Target, phosphoribosylglycinamide formyltransferase from Pseudomonadota: MRTRPLKLGFLASANGSSAQAVMDAIEGGRLNAEACLMVSNNRSAAALAWAQDRGVPALCVPTAADPEAADRRLADEMAARGVELIVMSGYLRRLGPAVLGRYGGRILNIHPGPLPDFGGQGMYGRRVHEAVLAAGLAESSIVIHLVDEEYDHGPELARRRVPIQPGDTPETLEARVKAMEPAFFVETLQQIASGALELPDAA

Starting design, a 73-residue minibinder: MLKKIKKAFPDADAEDFDEVVDAIEAYAAKYGYPIFDKDVHFSGNASEEDIEKLLKKREKYDLDADKIEKILK

In silico complex, binder last:
């Protein structure tokens, strides 16, 4: 059983709603973790301001002008803060070899639909729910997985079933999934922090 | 294309440049254009609300539909 707080780093391009839920759980004593750093590529990301207001270190690392330098800087900044596990919360930029090498097997993402069939490039936002409904499934799911160089392809860590109701639209299914995501991510991190869910060997 | 964006915003620092790129990619996502930068991706990590927030930054950079579509085409 882990007695030291799990040291978390966060990546977001906009709101970082999952990251906010995780930070709330830490602050409320529901998760034995420390929010060590929030990073966004976007200087206007609400996630940055939200983190700053809570006393969590926040940093803008833009990527588009020099992706290789940004990759190295991101890896270095996370390591300098003692980050053990990276939580992606709406981060829209591809991770490079410095981050993936340093944090291999230690980067988590959450996908609002079944994998592998409803993931990958282009399967975002309401489109995920449109596709699930068009396929006629009896239920959807939320998947937390490790991140590698391929979109939504890393090993699955946890899955939560989401009921599909008669008359659901992409909007109502999206709302149901969004309502369930925060608790699911926090619960998964609780299991990692306690040792109930074991991560694979680090890269 | 990032070169087209850099030409249109030659004085933008790296932080402003990223914000412009995000706004243009959000426009592409919303209006059905192909994603133009392979290092930007929209997968399950992008909510509809996130896309709308990125898109709002068009006003800061005077990015109307004509300018964006010239960059995307």
């Amino acid at each position: 059983m882990r007695t030291r707080p799990l040291k978390l780093g966060f990546l977001a391009s906009a709101n970082g709603s999952s990251a906010q839920a995780v930070m709330d759980a830490i602050e409320g004593g529901r998760l034995n973790a420390e929010a060590c750093l929030m990073v966004s590529n976007n200087r206007s990301a609400a996630a940055l301001a939200w983190a700053q207001d809570r006393g969590v270190p926040a940093l803008c690392v833009p990527t588009a002008a020099d992706p290789e330098a940004a990759d190295r800087r991101l890896a270095d900044e996370m390591a300098a803060r003692g980050v053990e596990l990276i939580v992606m919360s709406g981060y829209l930029r591809r991770l490079g070899p410095a981050v993936l090498g340093r944090y291999g097997g230690r980067i988590l993402n959450i996908h609002p639909g079944p994998l592998p069939d409803f993931g990958g490039q282009g399967m975002y936002g309401r489109r995920v729910h449109e596709a699930v409904l068009a396929a006629g499934l009896a239920e959807s799911s939320i998947v937390i997985h490790l991140v590698d160089e391929e979109y939504d392809h890393g090993p699955e860590l946890a899955r939560r079933r989401v009921p599909i109701q008669p008359g659901d639209t992409p909007e109502t299914l999206e709302a149901r999934v969004k309502a369930m995501e925060p608790a699911f991510f926090v619960e998964t991190l609780q299991q990692i922090a306690s040792g109930a869910l074991e991560l694979p060997d680090a890269a | 294309m990032l070169k087209k964006i850099k030409k249109a915003f030659p004085d933008a620092d790296a932080e402003d440049f990223d914000e412009v790129v995000d706004a243009i990619e959000a426009y592409a996502a919303k209006y059905g254009y192909p994603i133009f930068d392979k290092d930007v991706h929209f997968s399950g990590n992008a909510s509809e609300e996130d896309i709308e927030k990125l898109l709002k930054k068009r006003e800061k950079y005077d990015l109307d539909a004509d300018k964006i579509e010239k960059i995307l085409k």

The site lay mostly on the target's loops, including S13 to N15, N41 to S44, P62 to A65, G90 to R94 and Q121 to G125. The binder met it with helix 2, helix 3 and the loop between them. All structures and binding effects here were computed, and none was measured in a laboratory.

## Round 1: positions 16 and 40

The edits were D to S at position 16 and V to L at position 40. D16 had formed a salt bridge with the target's R43, and V40 had rested against its R93. With both edits, the complex was predicted to form far less readily than with the parent, the best design so far.

No reliable pose emerged. Losing the charge pair or crowding the loop may have been responsible.

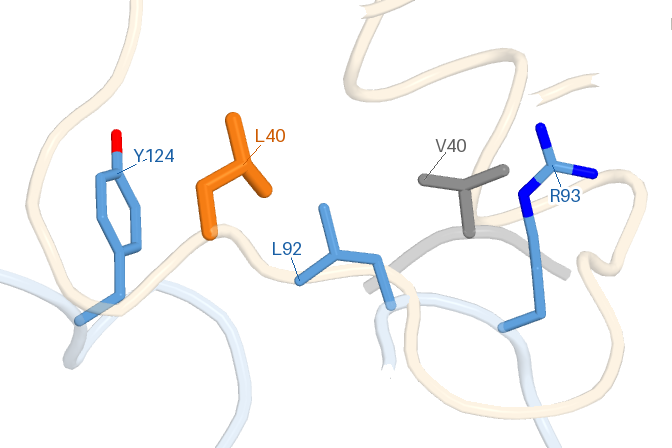
V to L at position 40, overlaid on the parent's pose near the target's L92, R93 and Y124, with old side chains gray, new ones orange and target residues blue. The close-ups each come from a single predicted structure, whose polar contacts are dashed; some don't hold up in repeat predictions, and the text doesn't count them.

## Round 2: positions 14 and 15

The edits were A to L at position 14 and E to V at position 15. Both residues had lain against the target's P62, and E15 had also contacted its C60 and paired with its R43. For this variant, the predicted affinity declined sharply.

L14 only grazed the target's A65, V15 touched R43 without a salt bridge, and the binder's F17 lost the target's A64 and A65. Extra bulk, lost charge or both may have unseated this end of helix 2.

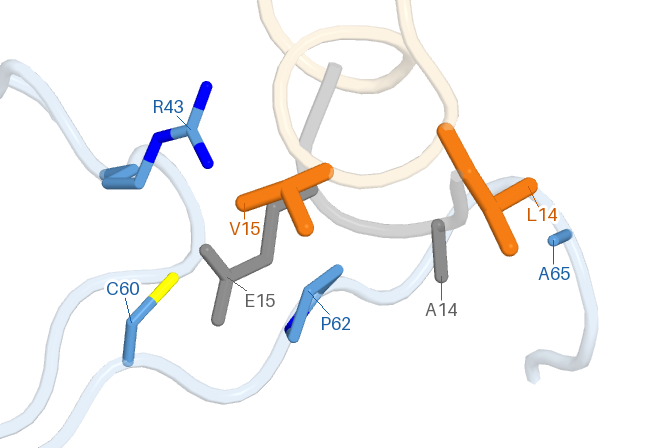
A to L at position 14 and E to V at position 15, with the target's R43, C60, P62 and A65.

## Round 3: positions 22 and 54

The edits were D to K at position 22 and L to E at position 54. D22 had hydrogen-bonded to the target's N41 and N42 and paired with its R93, while L54 had brushed its S13, A14, N42 and L92. In the model, the variant seemed to bind far less strongly than the parent.

Its placement was too uncertain to read contacts from. Lysine would face a like charge in R93, and glutamate would bring charge to a partly nonpolar spot, so either could have hurt.

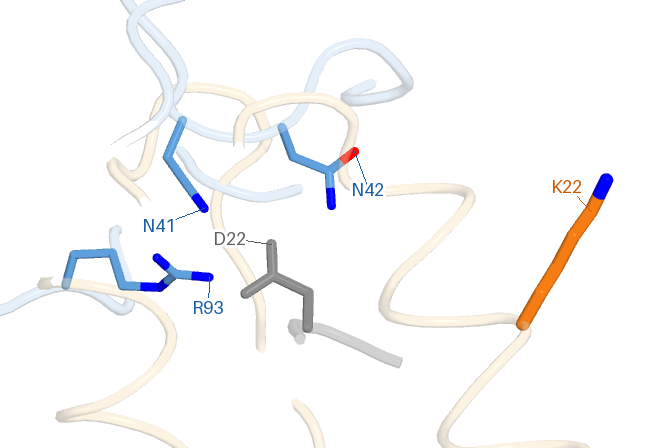
D to K at position 22, overlaid on the parent's pose beside the target's N41, N42 and R93.

## Round 4: positions 42 and 57

The edits were F to D at position 42 and K to R at position 57. F42 had sat against the target's L92 and Y124, and K57 had hydrogen-bonded to its S44. Checked in silico, the pair looked like a large downgrade.

D42 merely skimmed the target's Q121 to Y124 and Y151, while R57 bonded to the backbone of S44. Losing hydrophobic contact was the likelier cause, though it was not tested alone.

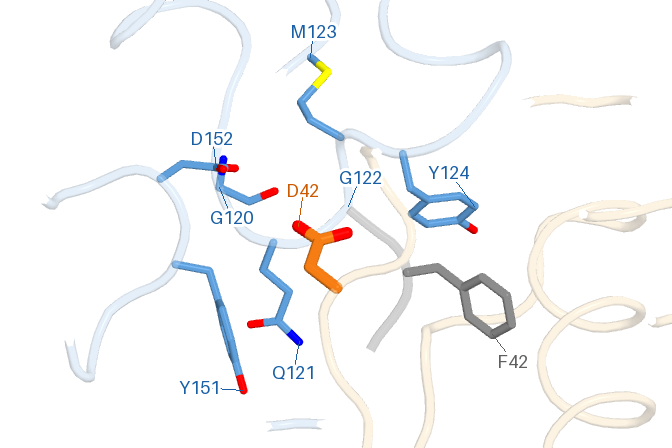
F to D at position 42, with the target's G120 to Y124, Y151 and D152.

## Round 5: positions 25 and 42

The edits were E to L at position 25 and F to I at position 42. E25 had made no lasting target contact, and F42 had touched the target's L92 and Y124. After these edits, the modelled complex formed more readily, and the variant became the parent.

I42 kept contact with Y124 and made a backbone hydrogen bond with the target's G122, while L25 lightly touched L92 and R93. The binder's E19 also gained a salt bridge with the target's R43. Nonpolar side chains may suit the L92 and Y124 patch, but neither edit could be credited separately.

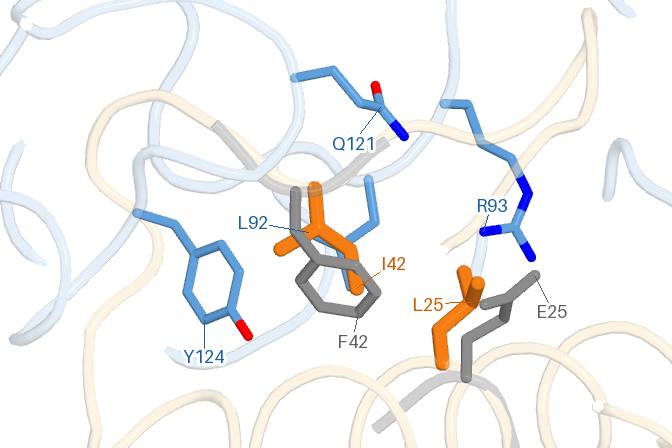
E to L at position 25 and F to I at position 42, with the target's L92, R93, Q121 and Y124.

## Round 6: position 54

The edit was L to M at position 54, where leucine had leaned on the target's A14. For this variant, the computed affinity declined.

M54 reached the target's S13 and L92 instead, and the binder's G44 lost a backbone hydrogen bond with the target's M123. The longer side chain may have nudged the neighbouring loop.

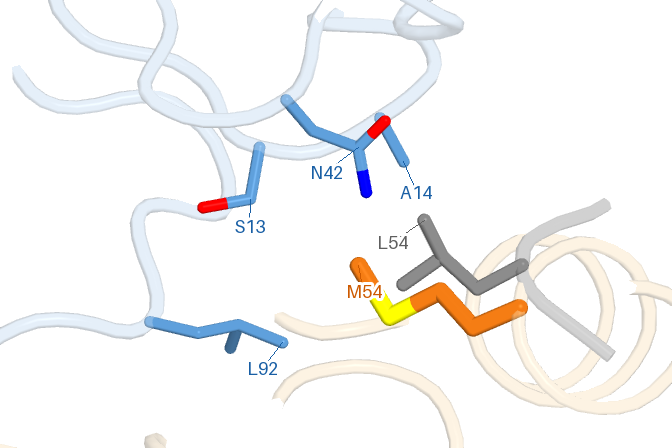
L to M at position 54, with the target's S13, A14, N42 and L92.

## Round 7: positions 19 and 57

The edits were E to T at position 19 and K to R at position 57. Both residues had hydrogen-bonded to the target's S44, and E19 had paired with its R43. The variant was predicted to bind less strongly than the parent.

T19 had no consistent partner, R57 hardly reached S44, and the binder's D16 lost its salt bridge with R43. Weaker charge pairing was a plausible cause, although R57 may have contributed.

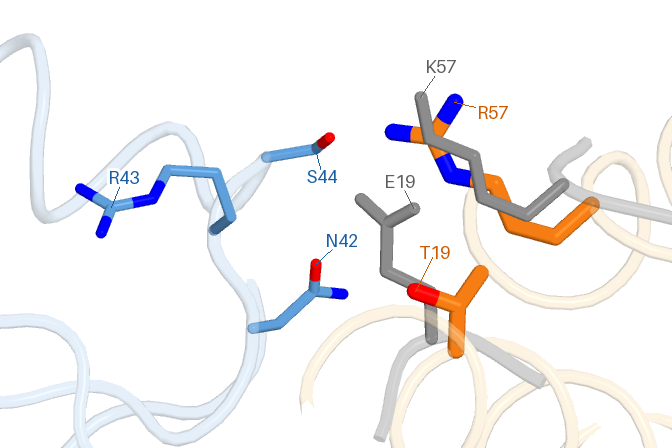
E to T at position 19 and K to R at position 57, with the target's N42, R43 and S44.

## Round 8: position 45

The edit was N to D at position 45, where asparagine had hydrogen-bonded to the backbone of the target's G90. In silico, it looked like an upgrade, and it was carried forward.

D45 kept that bond, contacted the target's I110 and bonded through its backbone to the target's K178. The binder's S43 settled against G90, and its G44 made a backbone bond with the target's G125. Aspartate is nearly the same shape as asparagine, and its charge probably suited the nearby lysine, though no salt bridge appeared.

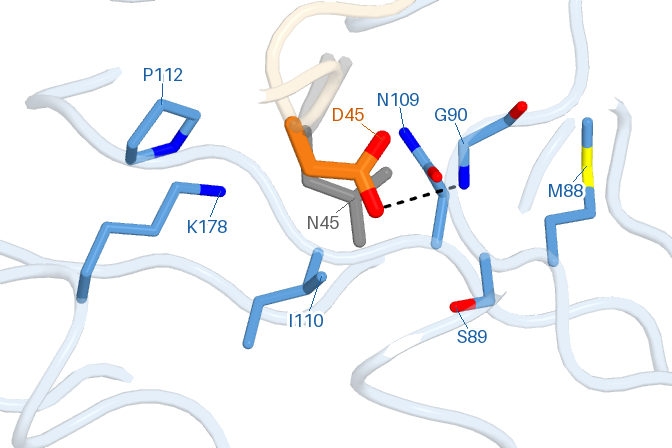
N to D at position 45, with the target's M88 to G90, N109, I110, P112 and K178.

## Round 9: positions 18 and 48

The edits were D to E at position 18 and E to K at position 48. D18 had hydrogen-bonded to the target's N41 and the backbone of its T63 and A64, and paired with its R93. E48 had paired with the target's R126 while lying near the like-charged E174. With both edits, the complex was predicted to form less readily.

E18 kept those partners, but the binder's E15 lost the target's P62, and K48 gave up the salt bridge while scarcely touching E174. Either the added length or the reversed charge could have been the cost.

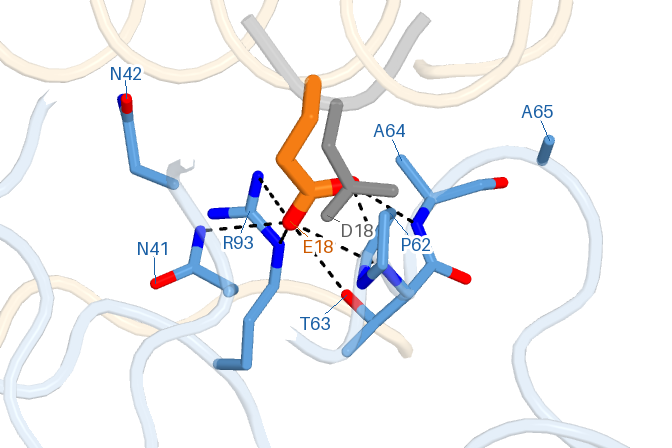
D to E at position 18, with the target's N41, N42, P62 to A65 and R93.

## Round 10: position 15

The edit was E to D at position 15, where glutamate had touched the target's C60 and P62 and paired with its R43. The predicted affinity held steady, and the parent was retained.

D15 lost C60 and P62 but kept the salt bridge, suggesting that charge mattered more than reach here.

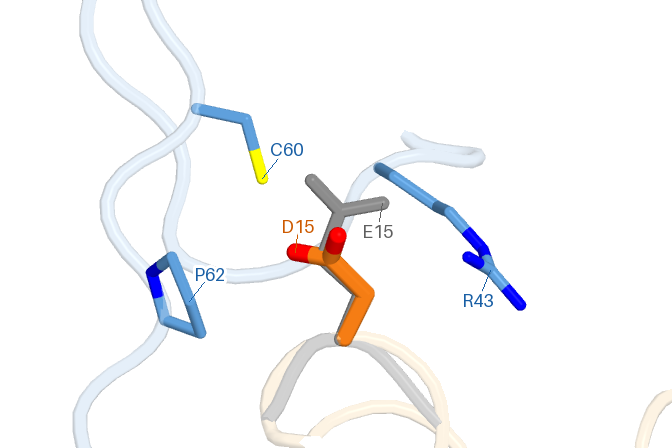
E to D at position 15, with the target's R43, C60 and P62.

## Round 11: positions 44 and 53

The edits were G to S at position 44 and K to F at position 53. G44 had made a backbone bond with the target's G125, and K53 had hydrogen-bonded to its N15. The modelled variant seemed to bind less strongly than the parent.

The new serine bonded to the target's N109 and H111 instead, and F53 lay against the target's A14, S44 and A45. The binder's D45 lost its bond to K178. The new contacts apparently did not repay those lost, though the edits' effects could not be separated.

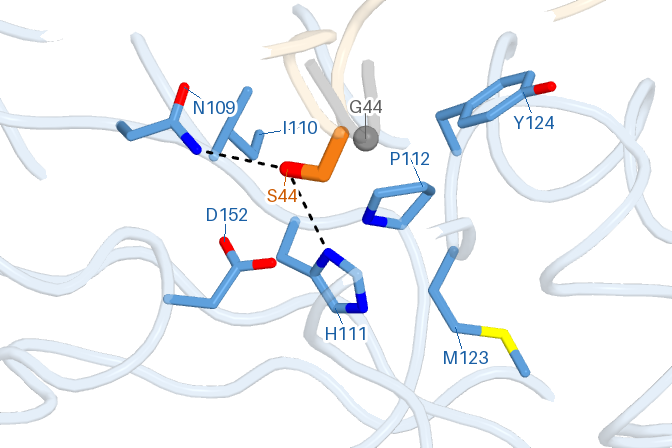
G to S at position 44, with the target's N109 to P112, M123, Y124 and D152.

## Round 12: position 39

The edit was D to Y at position 39, where aspartate had touched the target's P67 and made a backbone bond with its R94. Checked computationally, it looked like a wash and was not kept.

Y39 preserved both interactions, probably because neither depended much on the kind of side chain.

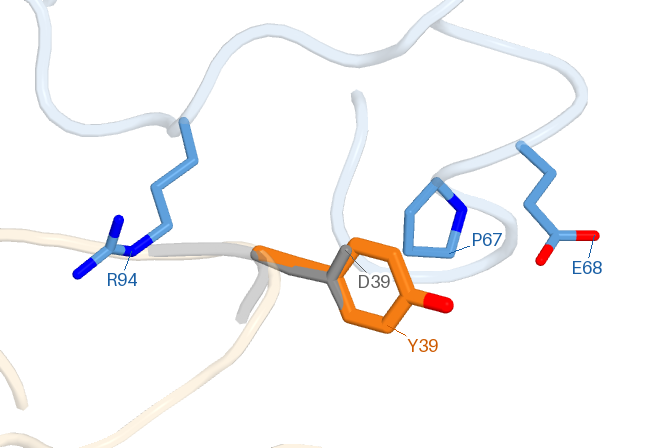
D to Y at position 39, with the target's P67, E68 and R94.

## Round 13: positions 18 and 44

The edits were D to E at position 18 and G to S at position 44. D18 had linked the target's N41, T63, A64 and R93, and G44 had bonded to its G125. With this pair, the complex was predicted to form far less readily.

Serine again traded G125 for N109 and H111. E18 kept its partners, while the binder's E15 again lost the target's P62. Enlarging both residues may have strained two closely fitted spots at once.

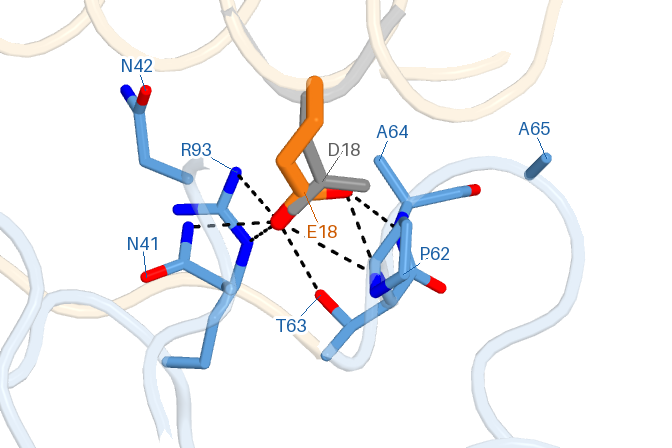
D to E at position 18, with the target's N41, N42, P62 to A65 and R93.

## Round 14: positions 15 and 18

The edits were E to D at position 15 and D to E at position 18. Both residues had touched the target's P62, with E15 paired to its R43 and D18 to its R93. For this variant, the computed affinity declined.

E18 held its contacts, but D15 now made no salt bridge. Since D15 alone had been neutral, the longer E18 was the likely cause, perhaps by shifting helix 2.

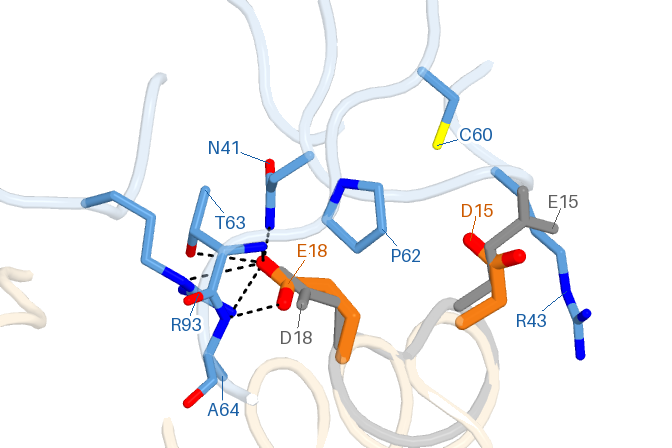
E to D at position 15 and D to E at position 18, with the target's N41, R43, C60, P62 to A64 and R93.

## Round 15: position 37

The edit was D to E at position 37, where the backbone had hydrogen-bonded to the target's R94. The variant was expected from the model to bind less strongly than the parent.

E37 made no lasting contact. The binder's V40 also lost its bond to R94, although its K38 gained one. The shorter aspartate may have helped shape the loop, but the contacts did not establish this.

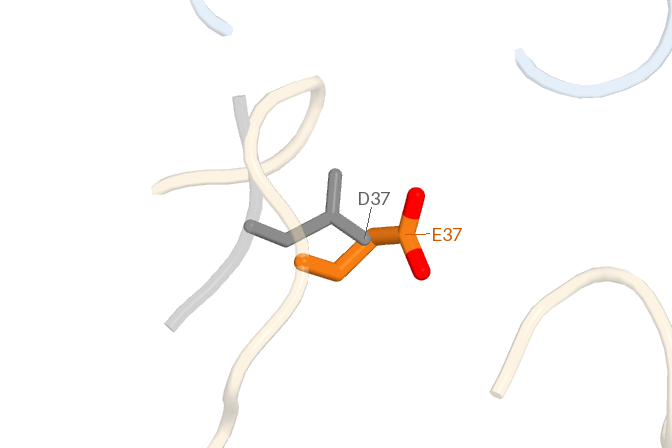
D to E at position 37, with no target residue near enough to draw.

## The resulting design

The best design came from round 8 and carried E to L at position 25, F to I at position 42 and N to D at position 45. It was predicted to bind far better than the start, with a confidently modelled interface.

Final sequence: MLKKIKKAFPDADAEDFDEVVDAILAYAAKYGYPIFDKDVHISGDASEEDIEKLLKKREKYDLDADKIEKILK

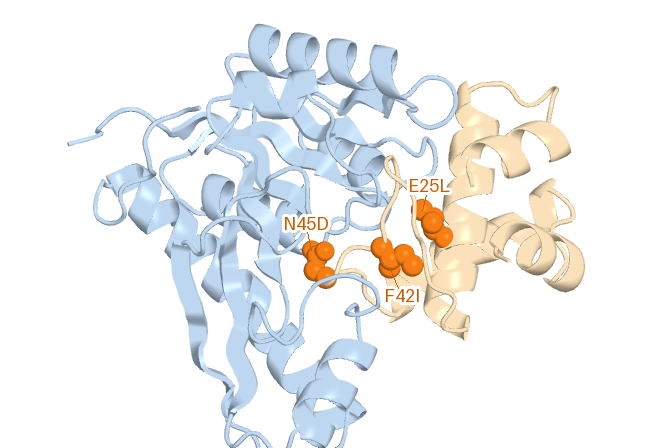
The final complex, with the target pale blue, the binder pale orange and the changed side chains as orange spheres.

## What the target wants

The predictions favored an acidic face on helix 2, with binder positions 15, 16 and 19 toward the target's R43, and aspartates at 18 and 22 toward its N41 and R93. Either acid served at 15, whereas every variant with glutamate at 18 fared worse.

In the binder's loop, they favored a hydrophobic residue at 42 against the target's Y124, with isoleucine there alongside leucine at 25. They also favored aspartate at 37, glycine at 44 and aspartate at 45 near the target's G90 and K178, while position 39 tolerated tyrosine. On helix 3, leucine at 54 beat methionine, and the best design kept lysines at 53 and 57 for the target's N15 and S44.

The changes to avoid, judged mostly from paired edits, were removing or reversing the acids that meet target arginines, putting charge at 42 or 54, and enlarging 14, 18 or 44.